The target is a DUF1659 domain-containing protein from Clostridium thermobutyricum.

Target sequence: MARKILKELELKVSYKKGTDDKGNDIIKGQNFNNINSELSPEDMYLFGEAVGEVINYSLTAIETEEEYTLVSEA

Starting nanobody, numbered sequentially along the chain: QVQLAESGGGLVQAGGSLRLSCAASGRISIILLMGWFRQAPGKERDFVAGILLIDEDTYYADSVKGRFTITRDNYKNTLYLQMDSLKPEDTAVYYCKGVALPTRSRGLVKVWGQGTLVTVSS

Predicted complex (target, then binder):
Amino acid sequence: MARKILKELELKVSYKKGTDDKGNDIIKGQNFNNINSELSPEDMYLFGEAVGEVINYSLTAIETEEEYTLVSEA
Amino acid sequence: QVQLAESGGGLVQAGGSLRLSCAASGRISIILLMGWFRQAPGKERDFVAGILLIDEDTYYADSVKGRFTITRDNYKNTLYLQMDSLKPEDTAVYYCKGVALPTRSRGLVKVWGQGTLVTVSS
Repeated sequence: MARKILKELELKVSYKKGTDDKGNDIIKGQNFNNINSELSPEDMYLFGEAVGEVINYSLTAIETEEEYTLVSEA
Repeated sequence: QVQLAESGGGLVQAGGSLRLSCAASGRISIILLMGWFRQAPGKERDFVAGILLIDEDTYYADSVKGRFTITRDNYKNTLYLQMDSLKPEDTAVYYCKGVALPTRSRGLVKVWGQGTLVTVSS
């Protein structure tokens, strides 16, 4: 039998940097790797909001990405 | 815990320069975000400049772009704000802010310094 072990938790914060010449939004992202896997979704969201405060942008998204290693159970 | 201590404020004439320092102590390796904010009399606390410590990207309020520079000395764990071409409108108490992830799962720790007064006379 196989199971998965969390290898890495990544947080991505997205925000509107401005608009281009055609009026389309320019969306930028900021990634934070190796986030402590014991953080709750609530804590991760609050961290994303704190990023918005320190960069002085309104966020369009706060997202997570999880990477797993598959291992065999002998 | 993380503690922040600001210094470098004072009285300066318009057009002059000051350099603010924010020394971080305690569990510094868990700080991920730092920034400078200011509060003028009768106003709310406003963003001045920020830095993301992961990639050291910097961010500035439009009112200070080109005049203020945020930098960090990783060896000393100190955040700086170089303020050039100062204007009377820059008069405020300047605060350093840090954001850290706790080693225990109790949420974010937001830390403010005590503030340092900058007065710009005309």

Every structure and binding outcome here is computed, not measured.

Adding S29R+L52I to the binder should make binding much weaker. In the starting design, S29 in CDR1 has no steady contact, while L52 in CDR2 rests against target Q30 and I55. The mutant has no reliable pose, leaving the cause unclear.

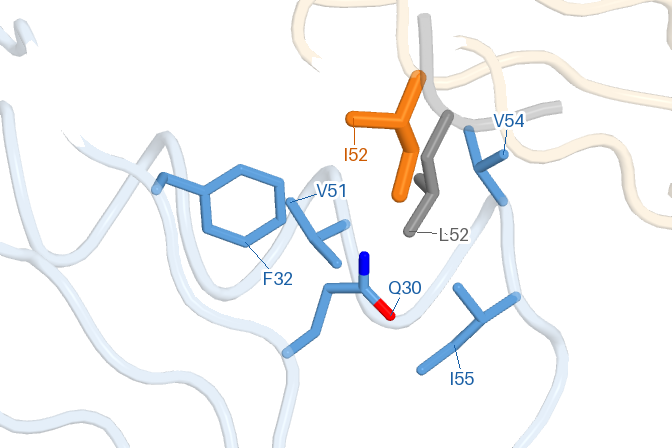
L52I near target Q30, F32 and I55, with the old side chain gray, the new one orange and target residues blue. These views use one predicted model apiece and draw its polar contacts as dashes; the text counts only contacts that most of the models share.

Predicted engagement by the D57R+V99E+L101I mutant falls sharply. D57 in CDR2 only grazes target Q30, as V99 and L101 in CDR3 graze the target's F47, A50 and L39. No convincing complex emerges, perhaps because E99 brings a charge to a greasy surface.

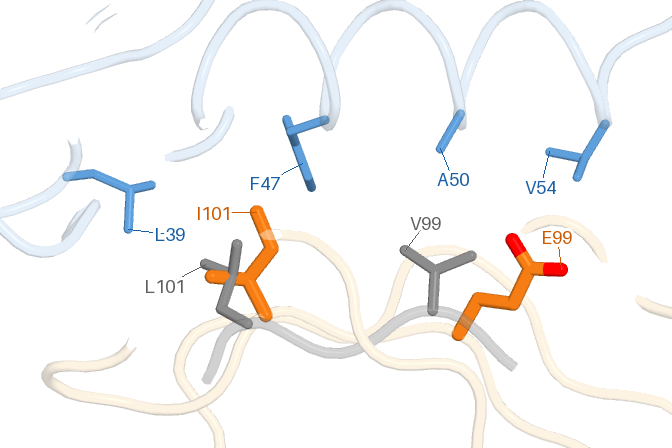
L101I and V99E near target L39, F47 and A50.

Built into the starting design, L32Q+L52I+L108Y tightens predicted binding, giving a new best design so far. Q32 in CDR1 keeps the contact with target F47, and I52 keeps Q30 and I55. In CDR3, the larger Y108 adds target L46 to leucine's D43 and F47, while binder Y59 gains a hydrogen bond to target Y15. L52I is tolerated here, casting suspicion on S29R in the earlier pair.

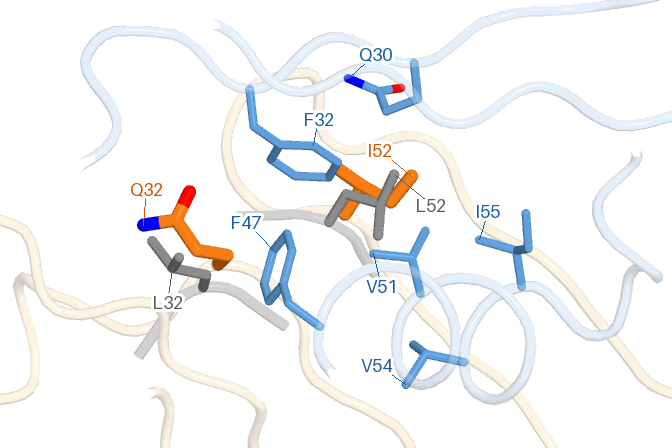
L52I and L32Q near target Q30, F47 and I55.

Adding I54S+R106K should leave binding about the same. Neither residue at binder position 54 makes steady contact. In CDR3, R106 hydrogen-bonds to the backbone of target E38, whereas lysine only brushes D43, so that bond appears dispensable here. Neither swap is kept.

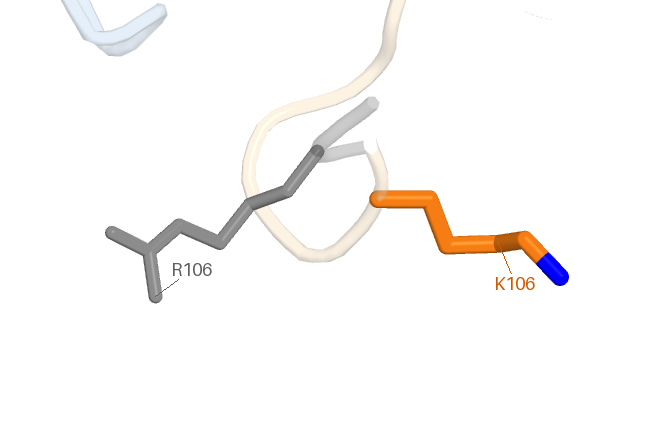
R106K, with the old binder laid onto the new pose and no target residue close enough to draw.

Modelled engagement by the Y59N+L101W+P102Y mutant wanes. In CDR2, Y59 bonds to target Y15 and packs against I55 and Y57. Asparagine bonds instead to Y57 and the backbone of I55 and N56, perhaps a poor trade for the ring. W101 touches the same target residues as leucine, and Y102 finds no steady partner.

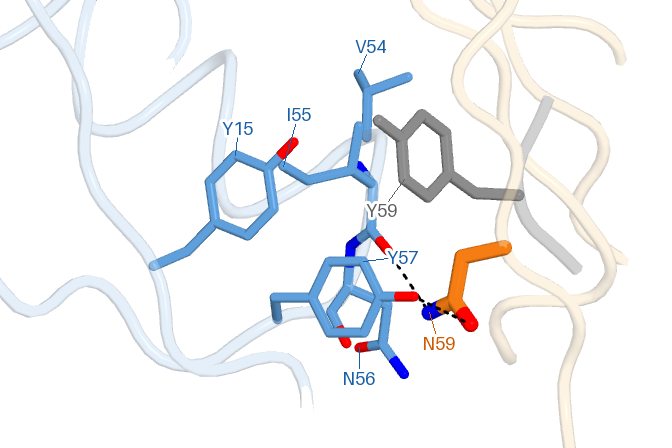
Y59N among target Y15, I55, N56 and Y57.

In the best design so far, G35L+D55Y+P102H greatly loosens predicted binding. D55 in CDR2 had hydrogen-bonded to target Q30, but the pose shifts and tyrosine lies against N36, E38 and L39. L35 hardly reaches the target, and H102 makes no steady contact. Binder Y59 loses target Y15 and Y57, which may explain part of the drop.

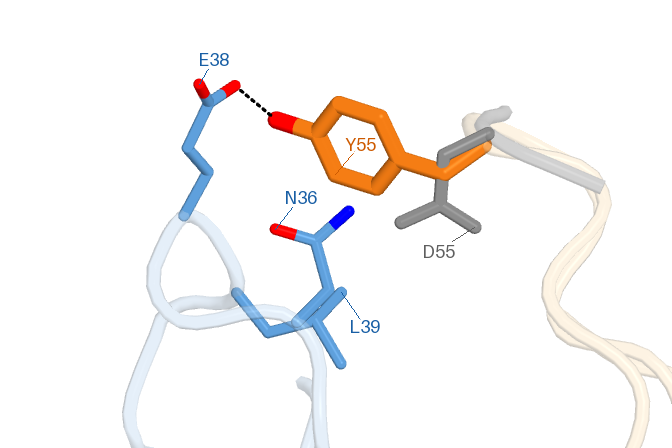
D55Y near target N36, E38 and L39, with the old binder laid onto the new pose.

Adding Q32L+Y108L should make binding weaker. Both restored leucines touch target F47, but position 108 gives up target D43, and binder T103 loses a backbone hydrogen bond to target N36. With I52 unchanged, this suggests that Q32, Y108 or both contributed to the earlier gain.

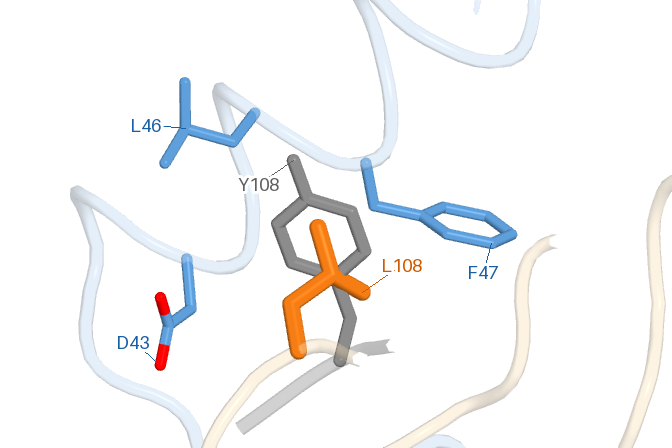
Y108L beside target D43, L46 and F47.

Computed engagement by the L33R+A100I+Y108F mutant drops steeply, with no dependable pose. L33 in CDR1 had nestled against target F47, V51 and V54, a nonpolar patch likely to resist arginine's charge. Enlarging A100, which had no steady contact, or removing Y108's hydroxyl could also matter.

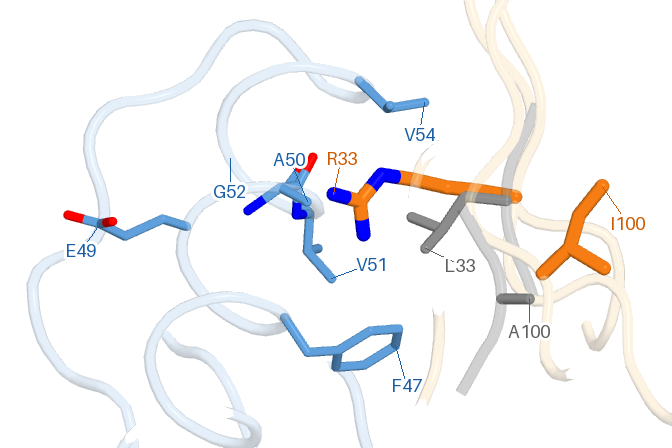
L33R and A100I near target F47, V51 and V54, with the mutant laid onto the earlier pose.

Introducing D55N+A100V tightens predicted binding, and this becomes the best design so far. N55 keeps the hydrogen bond to target Q30 without aspartate's charge, and V100 just reaches target F47. Binder F37 and K97 gain target V54, although Y108 leaves L46 and F47. The contacts do not single out either swap.

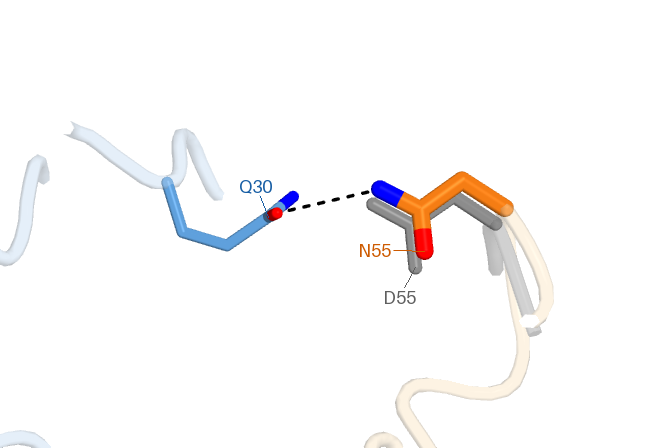
D55N beside target Q30.

Adding G50P+L101V should make binding far weaker. Binder G50 had skimmed target V54, and L101 lay against I35 and F47. The mutant cannot be placed with confidence. Proline removes a backbone hydrogen-bond donor and restricts the chain, so it may distort the base of CDR2.

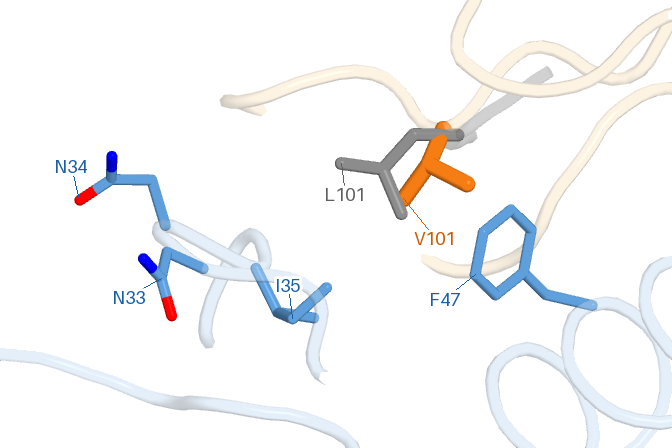
L101V near target I35 and F47, with the mutant laid onto the earlier pose.

Predicted engagement by the I52M+D57L mutant is essentially unchanged, and neither swap is carried forward. M52 keeps target Q30 and trades I55 for F32, suggesting some freedom among nonpolar side chains here. Binder position 57 lacks steady contact before and after.

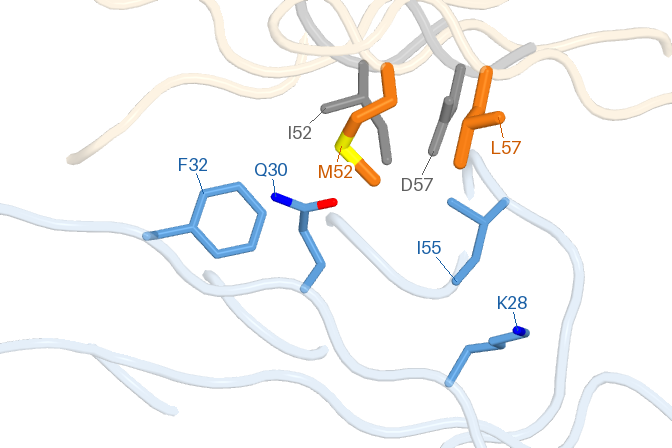
I52M and D57L near target Q30, F32 and I55.

Built into the best design so far, K97R+P102F+V109R greatly loosens modelled binding. R97 preserves the salt bridge to target E53 but loses V54. P102 had covered target L39 and F47, and V109 covered L46 and F47; F102 merely grazes L39, and R109 holds nothing steadily. CDR3 probably fits the target's helical surface less well.

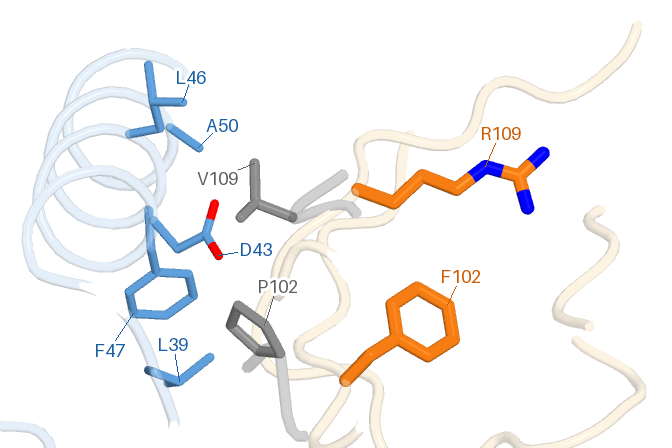
P102F and V109R near target L39, L46 and F47.

Adding L33R+D57S+P102I should make binding much weaker. D57 had no steady partner, but L33 sat against target F32, V51 and V54, and P102 against L39 and F47. Arginine at 33 again comes with an unreliable pose, consistent with that patch disfavoring charge.

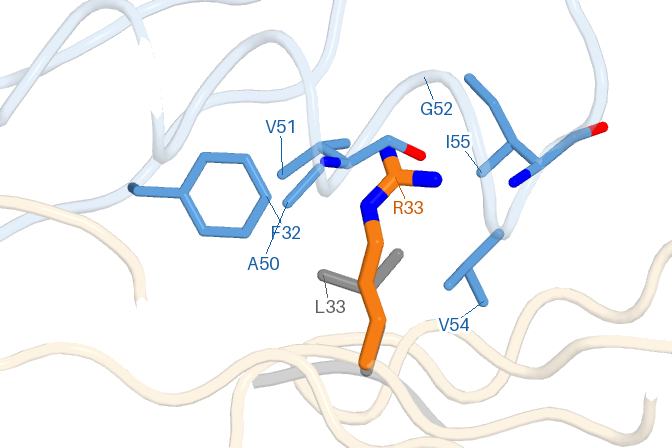
L33R near target F32, V51 and V54, with the mutant laid onto the earlier pose.

Computed engagement by the Y59L+P102L mutant falls sharply, leaving no credible pose. Leucine cannot make Y59's hydrogen bond to target Y15, and it lacks the proline ring that restrains CDR3 beside target L39 and F47. Either loss could matter.

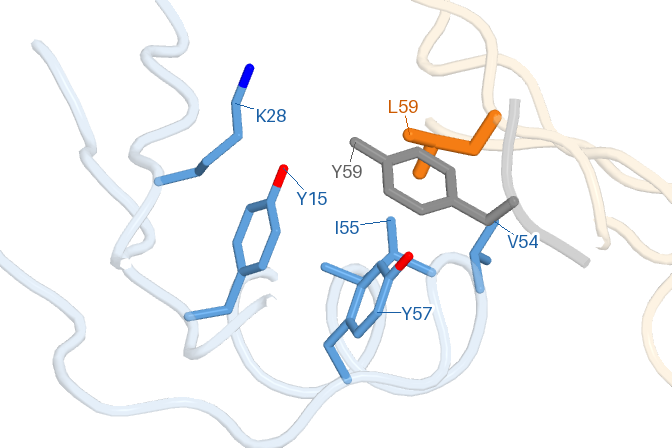
Y59L near target Y15, I55 and Y57.

Introducing Y59N+V109L loosens predicted binding. L109 retains valine's contacts with target L46 and F47. N59 again exchanges the bond to target Y15 for backbone bonds to I55 and N56, and the binder's own F37 and F47 lose target V54. Tyrosine seems the better fit at 59.

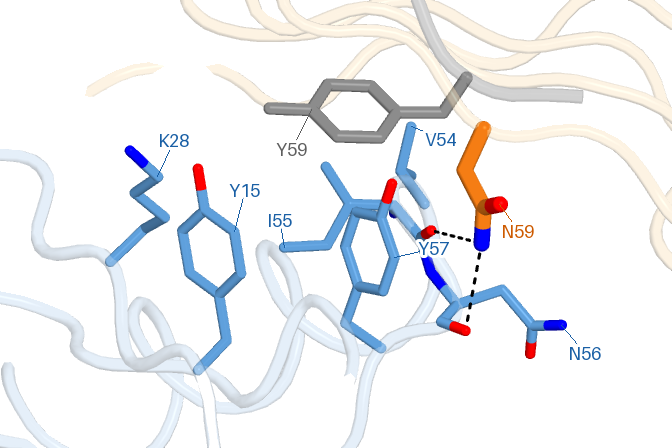
Y59N among target Y15, I55, N56 and Y57.

Adding P102L+V109S should make binding weaker. L102 only brushes target L39, and small, polar S109 gives up L46 and F47, so both lose nonpolar packing. The drop is milder than with Y59L+P102L, hinting that Y59L added to that loss.

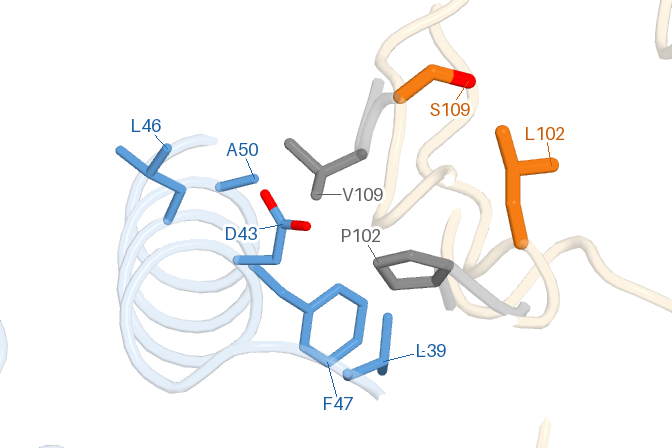
P102L and V109S near target L39, L46 and F47.

Predicted engagement by the Q32Y+L101E mutant intensifies, making it the best design so far. The pose shifts. Y32 keeps target F47, trades F32 for N34 and I35, and hydrogen-bonds to the N34 backbone. E101 leaves I35 and F47 and just grazes N36, so tyrosine may be taking over leucine's packing. Binder D57 and Y59 also gain hydrogen bonds to target Q30.

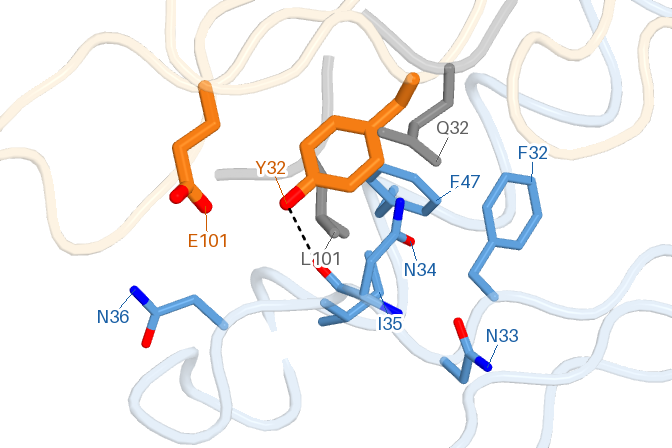
Q32Y and L101E near target N34, I35, N36 and F47.

In the new best design, D57S+R106M greatly loosens modelled binding. S57 loses aspartate's hydrogen bond to target Q30, and neutral M106 still touches target E38 but cannot form arginine's salt bridge. Both positions tolerated other swaps earlier, so their importance may depend on the pose.

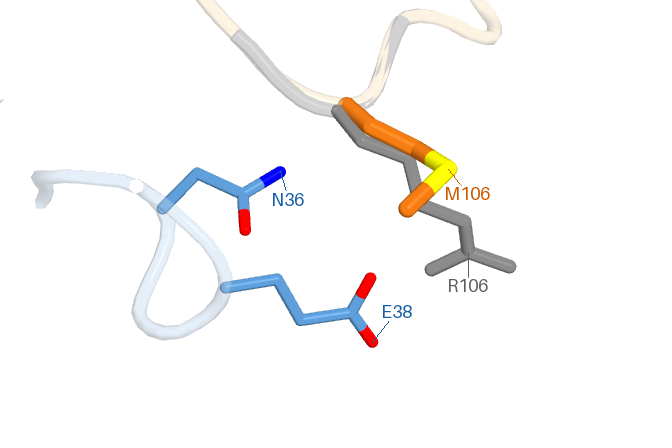
R106M near target N36 and E38.

Adding I54F+V99L should make binding far weaker. F54, like isoleucine, only skims the target's loop at N33 and N34, while L99 adds target A50 to valine's F47. However, binder Y32 loses its packing against target N34, and Y59 loses Y15. The added bulk may disturb better contacts elsewhere.

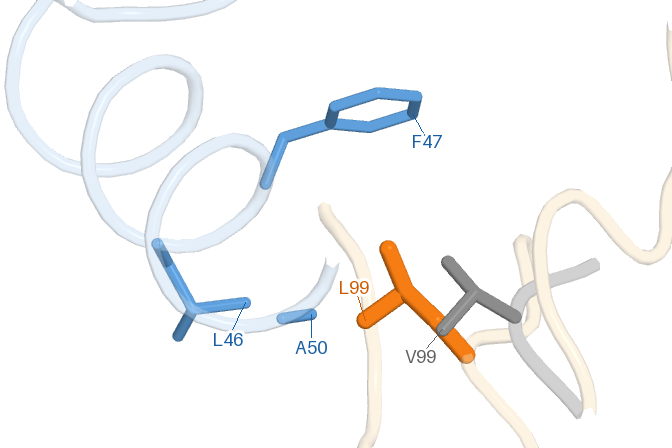
V99L near target L46, F47 and A50.

The best design overall carries L32Y+L52I+D55N+A100V+L101E+L108Y. It has a confidently modelled interface and is predicted to bind far better than the start.

Final sequence: QVQLAESGGGLVQAGGSLRLSCAASGRISIIYLMGWFRQAPGKERDFVAGIILINEDTYYADSVKGRFTITRDNYKNTLYLQMDSLKPEDTAVYYCKGVVEPTRSRGYVKVWGQGTLVTVSS

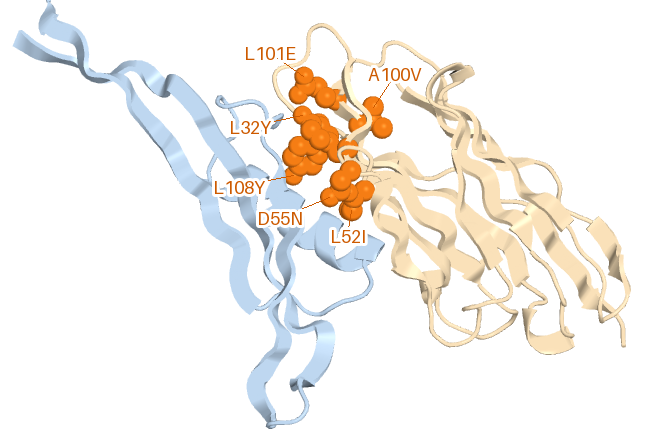
The final complex, with the target pale blue, the binder pale orange and side chains that differ from the start as orange spheres.

The predictions favor a binder that covers the target's nonpolar helical surface at F47, V51 and V54. Leucine at binder 33 sits at its center, joined by V99 and framework F47, with I52 reaching target F32 and I55. Tyrosines suit the edges, where a ring can pack and a hydroxyl can bond: binder 32 meets target N34 and I35, 59 meets Y15, Q30 and Y57, and 108 lies along L39, D43 and F47.

Around this core, the models favor hydrogen-bonding side chains at binder 55 and 57 for target Q30, and positive ones at 97 and 106 for target E53 and E38. They disfavor charge at binder 33, 99 or 109, extra bulk at 99, proline at 50, and replacing Y59 or P102. Since the swaps came in groups, these preferences remain inferences.